Researcher: The target is a bacterial glyoxalase/fosfomycin resistance/dioxygenase domain-containing protein.

Target sequence: MKIVTSLSFKGECRAAFDFYAQVLGGKVTAAYPFGEGPPDMPVDPKYKDWLMHAWLEVGDQAIMGADLPPEFAPNIDKPKNGFDVTYHTDDPAEARRVFDALSDGGKVGTPFAETFWSPGYGNLTDKFGIPWMINTTPKQA

Starting nanobody: DVQLQASGGGSVQAGGSLRLSCVASQNLQLFLGLGWYRQVPGSQRERVALIYRDGTNYAGSVEGRFTISRDNAKNSIYLQMNNLKPEDSAVYYCRAFGKKDYWGQGTQVTVSS

This is the structural model for those sequences.
């Protein structure tokens, strides 16, 4: 049994997952476009390269993703909220690097800084609209 | 492997309603998409309704009259068919797809004028 976060995009899934692989040191091990899927899917041919399914591996963990064409998701433009994808590391330099990289082209919420519980914490929404939390864990804990 | 068992077909007069059910032997969340298709003898199987992630899609001929749904707790896919017409008569097949593609055995729907 495995629990994996699944992210939805409006055509940006491949670009987002390539970006996450670069930033997080992971690998996209599956990318299945609509054009290679069932031929009877009611998806406009202009979306043939949109991803029906994607899988990003980061160490022993993973994130799933997909694009939602308008034919299936008329409300895909609604803001993503009520969750964060969280990145935790015991290396404050790595946490700062990941925060800065993910926030490029996005919007910083809580600026990355020391708190009473963390040597470095911040949150952001990236350029693909995904909310992230970046946290430095104490090594002695 | 995965088995899909369709039921709920039958005979009904035009304007009537039927609800088709399809029970999967595995969790529905294992699939990328779920759907209902139909086939009249001598024709190709045609799409009726699909679920893909949070979205649904309907063939134009059934939109507004048919509703696809799922119940993950019961591993079941449903097709509620309202205001049935004689041209809706067909064998209806449920489908679950992802890397592999699975079909139910079919259930006959007959709509008389």
């Amino acid at each position: 049994m495995k629990i994996v976060t699944s992210l939805s995009f409006k055509g940006e899934c491949r670009a987002a997952f390539d970006f996450y692989a670069q930033v997080l040191g992971g690998k996209v091990t599956a990318a299945y476009p609509f054009g290679e899927g069932p031929p009877d899917m009611p998806v406009d041919p202009k979306y043939k390269d949109w991803l029906m399914h994607a899988w990003l591996e980061v160490g022993d963990q993973a994130i799933m993703g997909a694009d939602l064409p308008p034919e299936f998701a008329p409300n895909i433009d609604k803001p993503k909220n009520g969750f964060d994808v969280t990145y935790h590391t015991d290396d404050p330099a790595e946490a700062r690097r990941v925060f800065d990289a993910l926030s490029d082209g996005g919007k910083v919420g809580t600026p990355f800084a020391e708190t009473f519980w963390s040597p470095g914490y911040g949150n952001l929404t990236d350029k693909f609209g995904i909310p992230w939390m970046i946290n430095t864990t104490p090594k002695q804990a | 492997d995965v088995q899909l068992q369709a039921s709920g077909g039958g005979s009904v007069q035009a304007g009537g309603s039927l609800r088709l059910s399809c029970v999967a032997s595995q969790n529905l969340q294992l699939f990328l998409g779920l759907g209902w298709y139909r086939q009249v003898p001598g024709s190709q199987r045609e799409r009726v309704a699909l679920i893909y992630r949070d979205g649904t899609n309907y063939a134009g001929s059934v939109e507004g009259r048919f509703t696809i749904s799922r119940d993950n707790a019961k591993n079941s896919i449903y097709l509620q068919m309202n205001n049935l017409k004689p041209e809706d008569s067909a064998v209806y097949y449920c489908r679950a797809f992802g890397k592999k593609d699975y079909w139910g055995q079919g259930t006959q729907v007959t709509v008389s004028s």

Modeller: Every structure and binding effect here is a computer prediction, not a measurement.

Researcher: Numbering each chain sequentially, binder Asn57 in CDR2 touches target Pro42 and Phe72 and hydrogen-bonds to the Glu71 backbone. What does p.Asn57Tyr do?

Modeller: Predicted binding is reduced, so the starting design remains the current lead. No reliable pose emerges; perhaps the rigid ring fits poorly where the small amide sat.

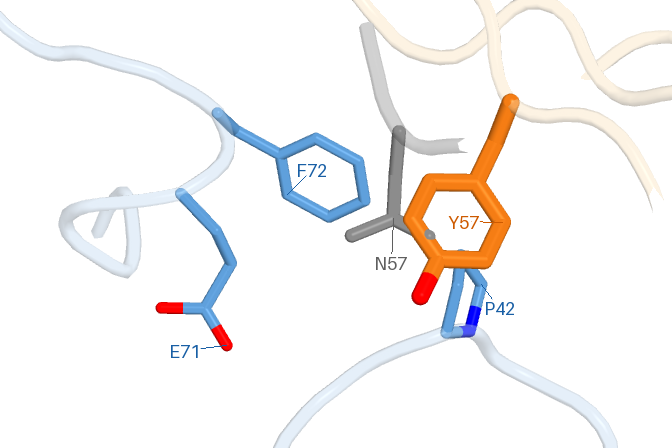
The p.Asn57Tyr site, with the old side chain gray, the new one orange, and target Pro42, Glu71 and Phe72 blue. In every panel, a dashed line is a polar contact in that particular model; the text counts only contacts that most of the models share.

Researcher: Arg95 in CDR3 forms a salt bridge with target Asp40. What about p.Arg95Ser?

Modeller: A predicted loss, with the binder's placement uncertain. Serine gives up both charge and reach, and either could matter.

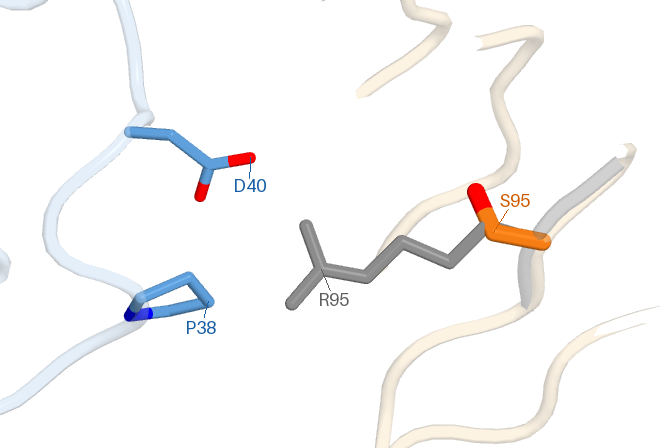
The p.Arg95Ser design laid onto the earlier pose, beside target Pro38 and Asp40.

Researcher: And p.Arg95Met, replacing that same bridging arginine?

Modeller: Predicted binding is improved, making this the current lead. Met95 lies against target Pro38, while binder Tyr37 shifts its hydrogen bond from target Asp40 to the Pro39 backbone. The charge appears dispensable when a flexible, nonpolar chain can meet the proline ring.

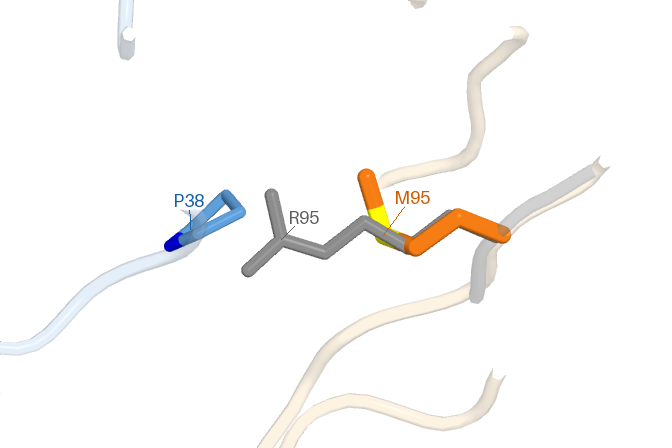
The p.Arg95Met site by target Pro38, with the old binder laid onto the new pose.

Researcher: Phe97 in CDR3 rests on target Pro38 and Met41. How does p.Phe97Arg fare?

Modeller: It brings a large predicted loss and no dependable pose. Burying a charge among those nonpolar residues is probably costly.

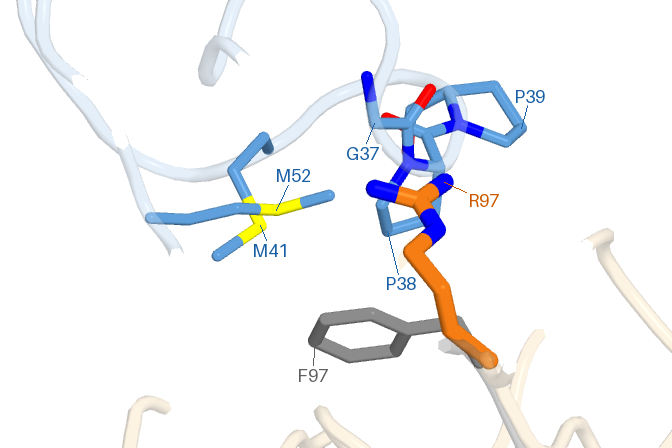
The p.Phe97Arg design laid onto the earlier pose, near target Pro38, Met41 and Met52.

Researcher: Leu50 in CDR2 touches target Pro42. What happens with p.Leu50Phe?

Modeller: Predicted binding is sharply reduced. The binder cannot be placed with confidence, though crowding by the larger ring is plausible.

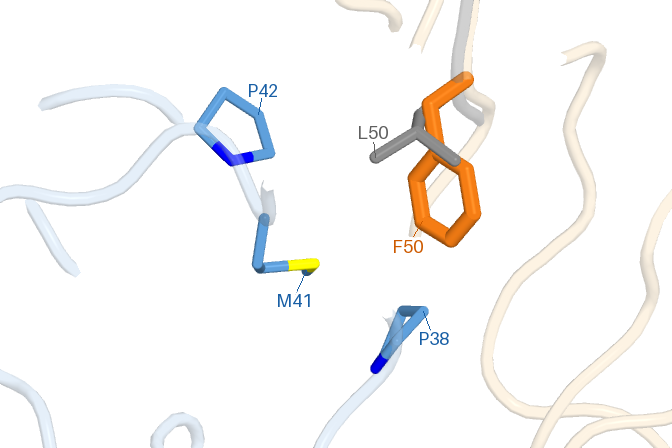
The p.Leu50Phe design laid onto the earlier pose, near target Pro38, Met41 and Pro42.

Researcher: Gly55 in CDR2 has no consistent target contact. What about p.Gly55Trp?

Modeller: A predicted gain, and the edit is kept. Trp55 reaches target Pro42 and Phe72 and hydrogen-bonds to the Glu71 backbone. Covering this nonpolar surface seems to outweigh contacts lost elsewhere, including binder Asn57's with target Phe72.

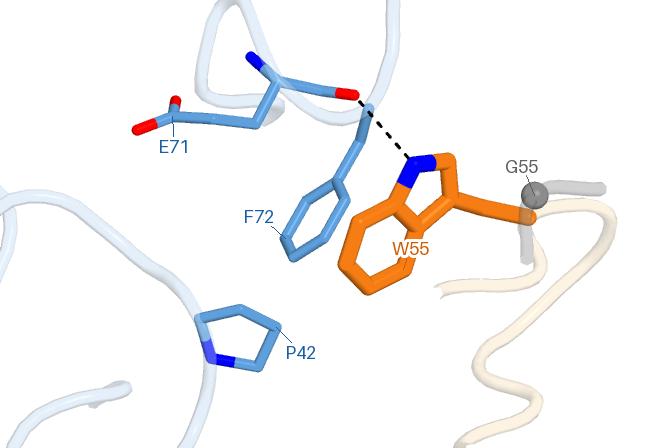
The p.Gly55Trp site with target Pro42, Glu71 and Phe72.

Researcher: Leu32 in CDR1 sits against target Tyr32 and His53. What does p.Leu32Phe give?

Modeller: Reduced predicted binding. The ring keeps those neighbours and adds target Met52, but binder Trp55 loses its hydrogen bond. Extra bulk here may nudge the binder out of position.

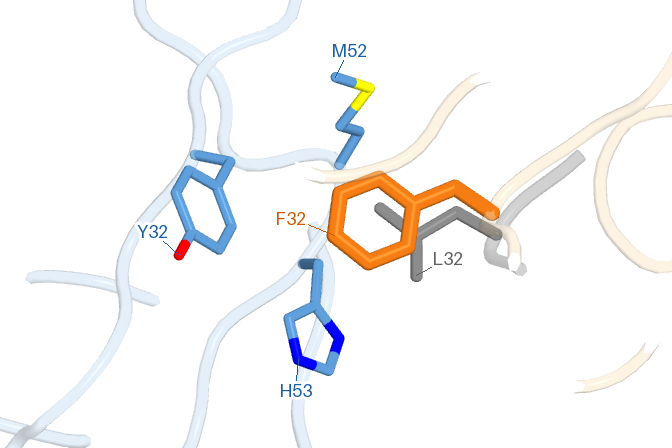
The p.Leu32Phe site with target Tyr32, Met52 and His53.

Researcher: Binder Phe97 now touches target Pro38 and Met52. How about p.Phe97Trp?

Modeller: That is a predicted loss. Trp97 retains only Pro38, which binder Asp101 stops touching. The larger ring probably suits this space less well.

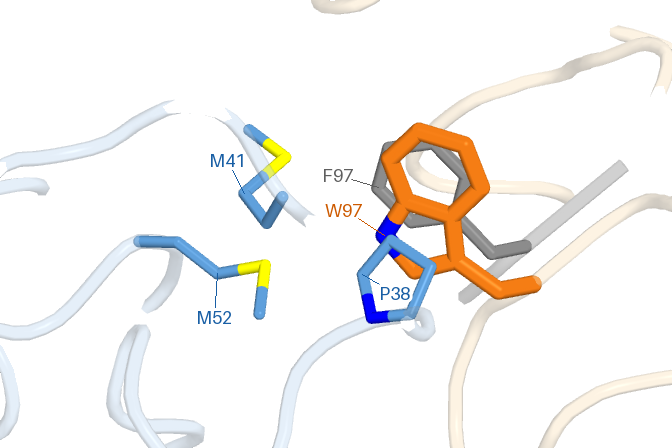
The p.Phe97Trp site with target Pro38, Met41 and Met52.

Researcher: Tyr52 in CDR2 contacts target Phe34, Met41, Met52 and Phe72, and hydrogen-bonds to that Met52's backbone. What follows from p.Tyr52Trp?

Modeller: Predicted binding is essentially unchanged, so tyrosine stays. Trp52 adds target Leu68, but the hydrogen bonds from binder positions 52 and 55 disappear, possibly cancelling the extra packing.

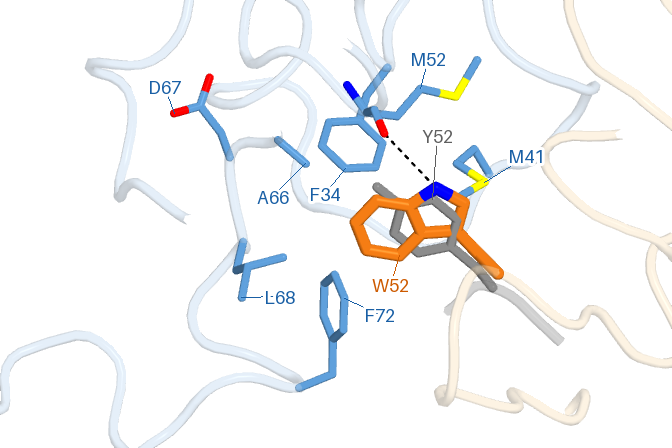
The p.Tyr52Trp site with target Phe34, Met41, Met52, Leu68 and Phe72.

Researcher: Binder Leu50 now meets target Met41 and Pro42, and Lys99 in CDR3 meets target Tyr32. What about p.Leu50Tyr/p.Lys99Met?

Modeller: A large predicted loss, without a trustworthy pose. The earlier phenylalanine result casts suspicion on a ring at position 50, but these edits are not separated.

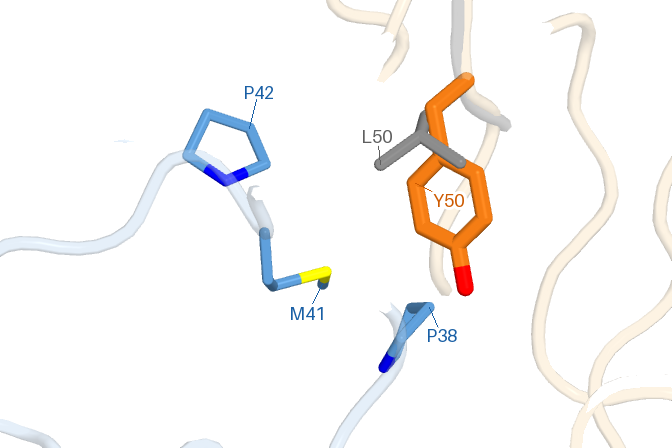
The p.Leu50Tyr edit laid onto the earlier pose, near target Pro38, Met41 and Pro42.

Researcher: Gly33 in CDR1 lacks a stable contact, while Asp101 in CDR3 touches target Pro38. How does p.Gly33Val/p.Asp101Leu do?

Modeller: Predicted binding is improved, and both edits carry forward. Val33 meets target Pro38 and Met41, and Leu101 covers Pro38 and Pro39. Nonpolar side chains likely suit this proline-rich loop, although neither edit can be credited alone.

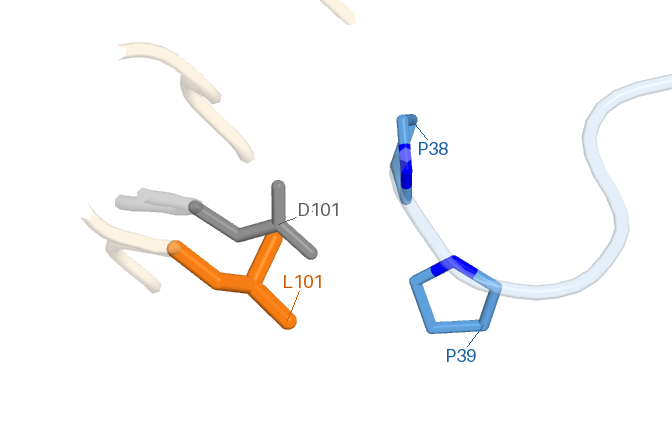
The p.Asp101Leu site with target Pro38 and Pro39.

Researcher: Binder Tyr52 still sits among the target's phenylalanines and methionines, and binder Asn57 touches only target Pro42. What about p.Tyr52Trp/p.Asn57Met?

Modeller: The pair gives a predicted gain and joins the current lead. Trp52 adds target Leu68 while keeping the backbone hydrogen bond, and Met57 spans target Met41, Pro42 and Phe72. Binder Trp55 now reaches target Leu68 and bonds to the Phe72 backbone. Trp52 alone was neutral in an earlier design, so the benefit may depend on Met57 or on the changed surroundings.

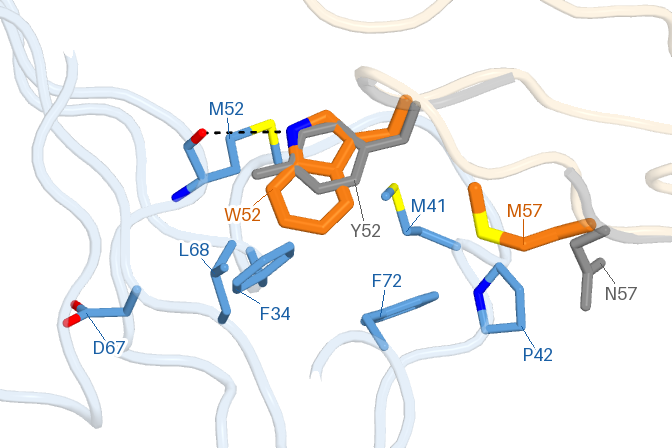
The p.Tyr52Trp/p.Asn57Met sites with target Phe34, Met41, Pro42, Met52, Leu68 and Phe72.

Researcher: Binder Leu32 now contacts target Tyr32, Met52 and His53. What does p.Leu32Val do?

Modeller: It improves predicted binding and is kept. Valine has the same partners, and binder Val33 loses target Met41, so the contacts do not explain the gain. Given the phenylalanine result, a compact residue may simply fit more easily.

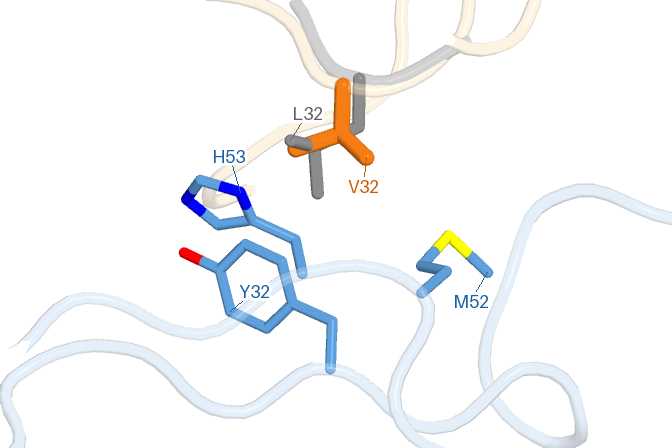
The p.Leu32Val site with target Tyr32, Met52 and His53.

Researcher: Binder Met95 lies against target Pro38. And p.Met95Trp?

Modeller: Predicted binding is greatly reduced. Trp95 still touches Pro38, but binder Arg47 loses its salt bridge to target Asp40, and binder Tyr37 and Met57 lose packing against target Pro39 and Met41, respectively. The bulky ring may push that loop away.

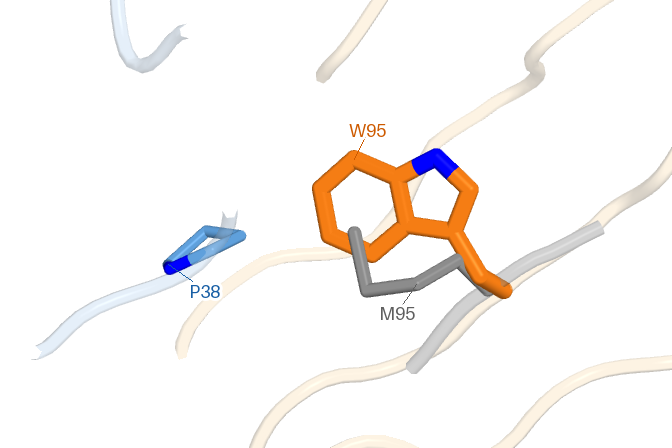
The p.Met95Trp site with target Pro38.

Researcher: Binder Phe97 now contacts target Tyr32, Gly37, Pro38 and Met52, and neighbouring Gly98 grazes that tyrosine. What about p.Phe97Ile/p.Gly98Leu?

Modeller: The predicted loss is large. Ile97 misses target Met52, Leu98 finds no lasting partner, and binder Met95 and Leu101 lose proline contacts. Removing the ring or the glycine's flexibility could each unsettle CDR3.

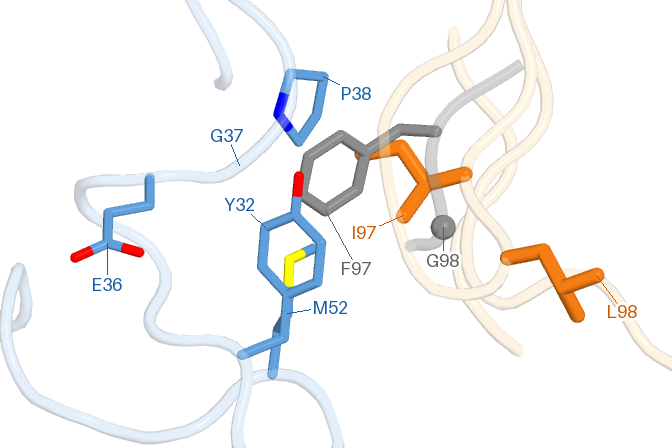
The p.Phe97Ile/p.Gly98Leu sites with target Tyr32, Gly37, Pro38 and Met52.

Researcher: Arg53 in CDR2 brushes target Ser6, Ser8, Ala66 and Leu68. Binder Trp55 rests on target Leu68 and Phe72, bonding to the latter's backbone. How does p.Arg53Leu/p.Trp55Phe fare?

Modeller: Predicted binding is about unchanged, so the current lead stands. Leu53 only skims Leu68, and Phe55 keeps just the Phe72 packing. The lost contacts may matter little, or the edits may offset each other.

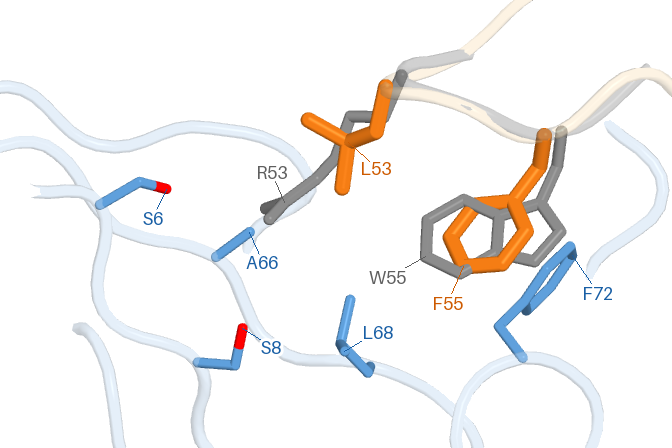
The p.Arg53Leu/p.Trp55Phe sites with target Ser6, Ser8, Ala66, Leu68 and Phe72.

Researcher: Which design is best overall?

Modeller: The one carrying p.Leu32Val/p.Gly33Val/p.Tyr52Trp/p.Gly55Trp/p.Asn57Met/p.Arg95Met/p.Asp101Leu. Its predicted binding is greatly improved over the start, with a confidently modelled interface.

Final sequence: DVQLQASGGGSVQAGGSLRLSCVASQNLQLFVVLGWYRQVPGSQRERVALIWRDWTMYAGSVEGRFTISRDNAKNSIYLQMNNLKPEDSAVYYCMAFGKKLYWGQGTQVTVSS

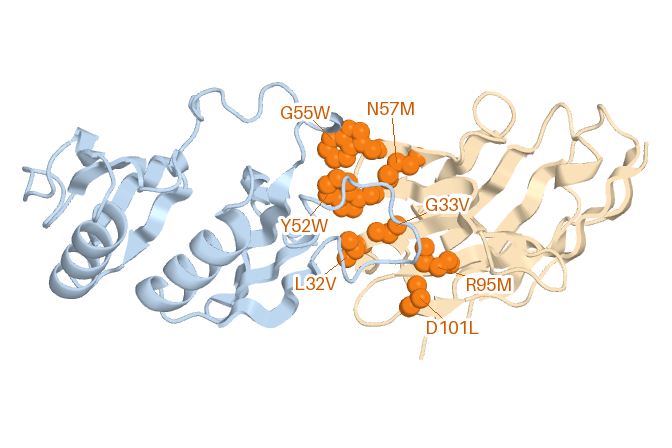
The final complex, with the target pale blue, the binder pale orange and changed side chains as orange spheres.

Researcher: What does this target want from a binder?

Modeller: The predictions favor nonpolar side chains of well-matched size. Around the target loop from Gly37 to Pro42, they favor flexible methionine at binder position 95, phenylalanine at 97, leucine at 50, and Val33 together with Leu101. Framework Tyr37 and Arg47 supply polar anchors to the target's Pro39 backbone and Asp40.

Across target Phe34, Met52, Leu68 and Phe72, they favor aromatics at binder positions 52 and 55, with Met57 alongside. By target Tyr32 and His53, compact valine is preferred at binder position 32.

They disfavor aromatic rings at binder positions 32, 50, 57 and 95, serine at 95, and arginine or tryptophan at 97. Added hydrophobic bulk appears to help only where there is room for it.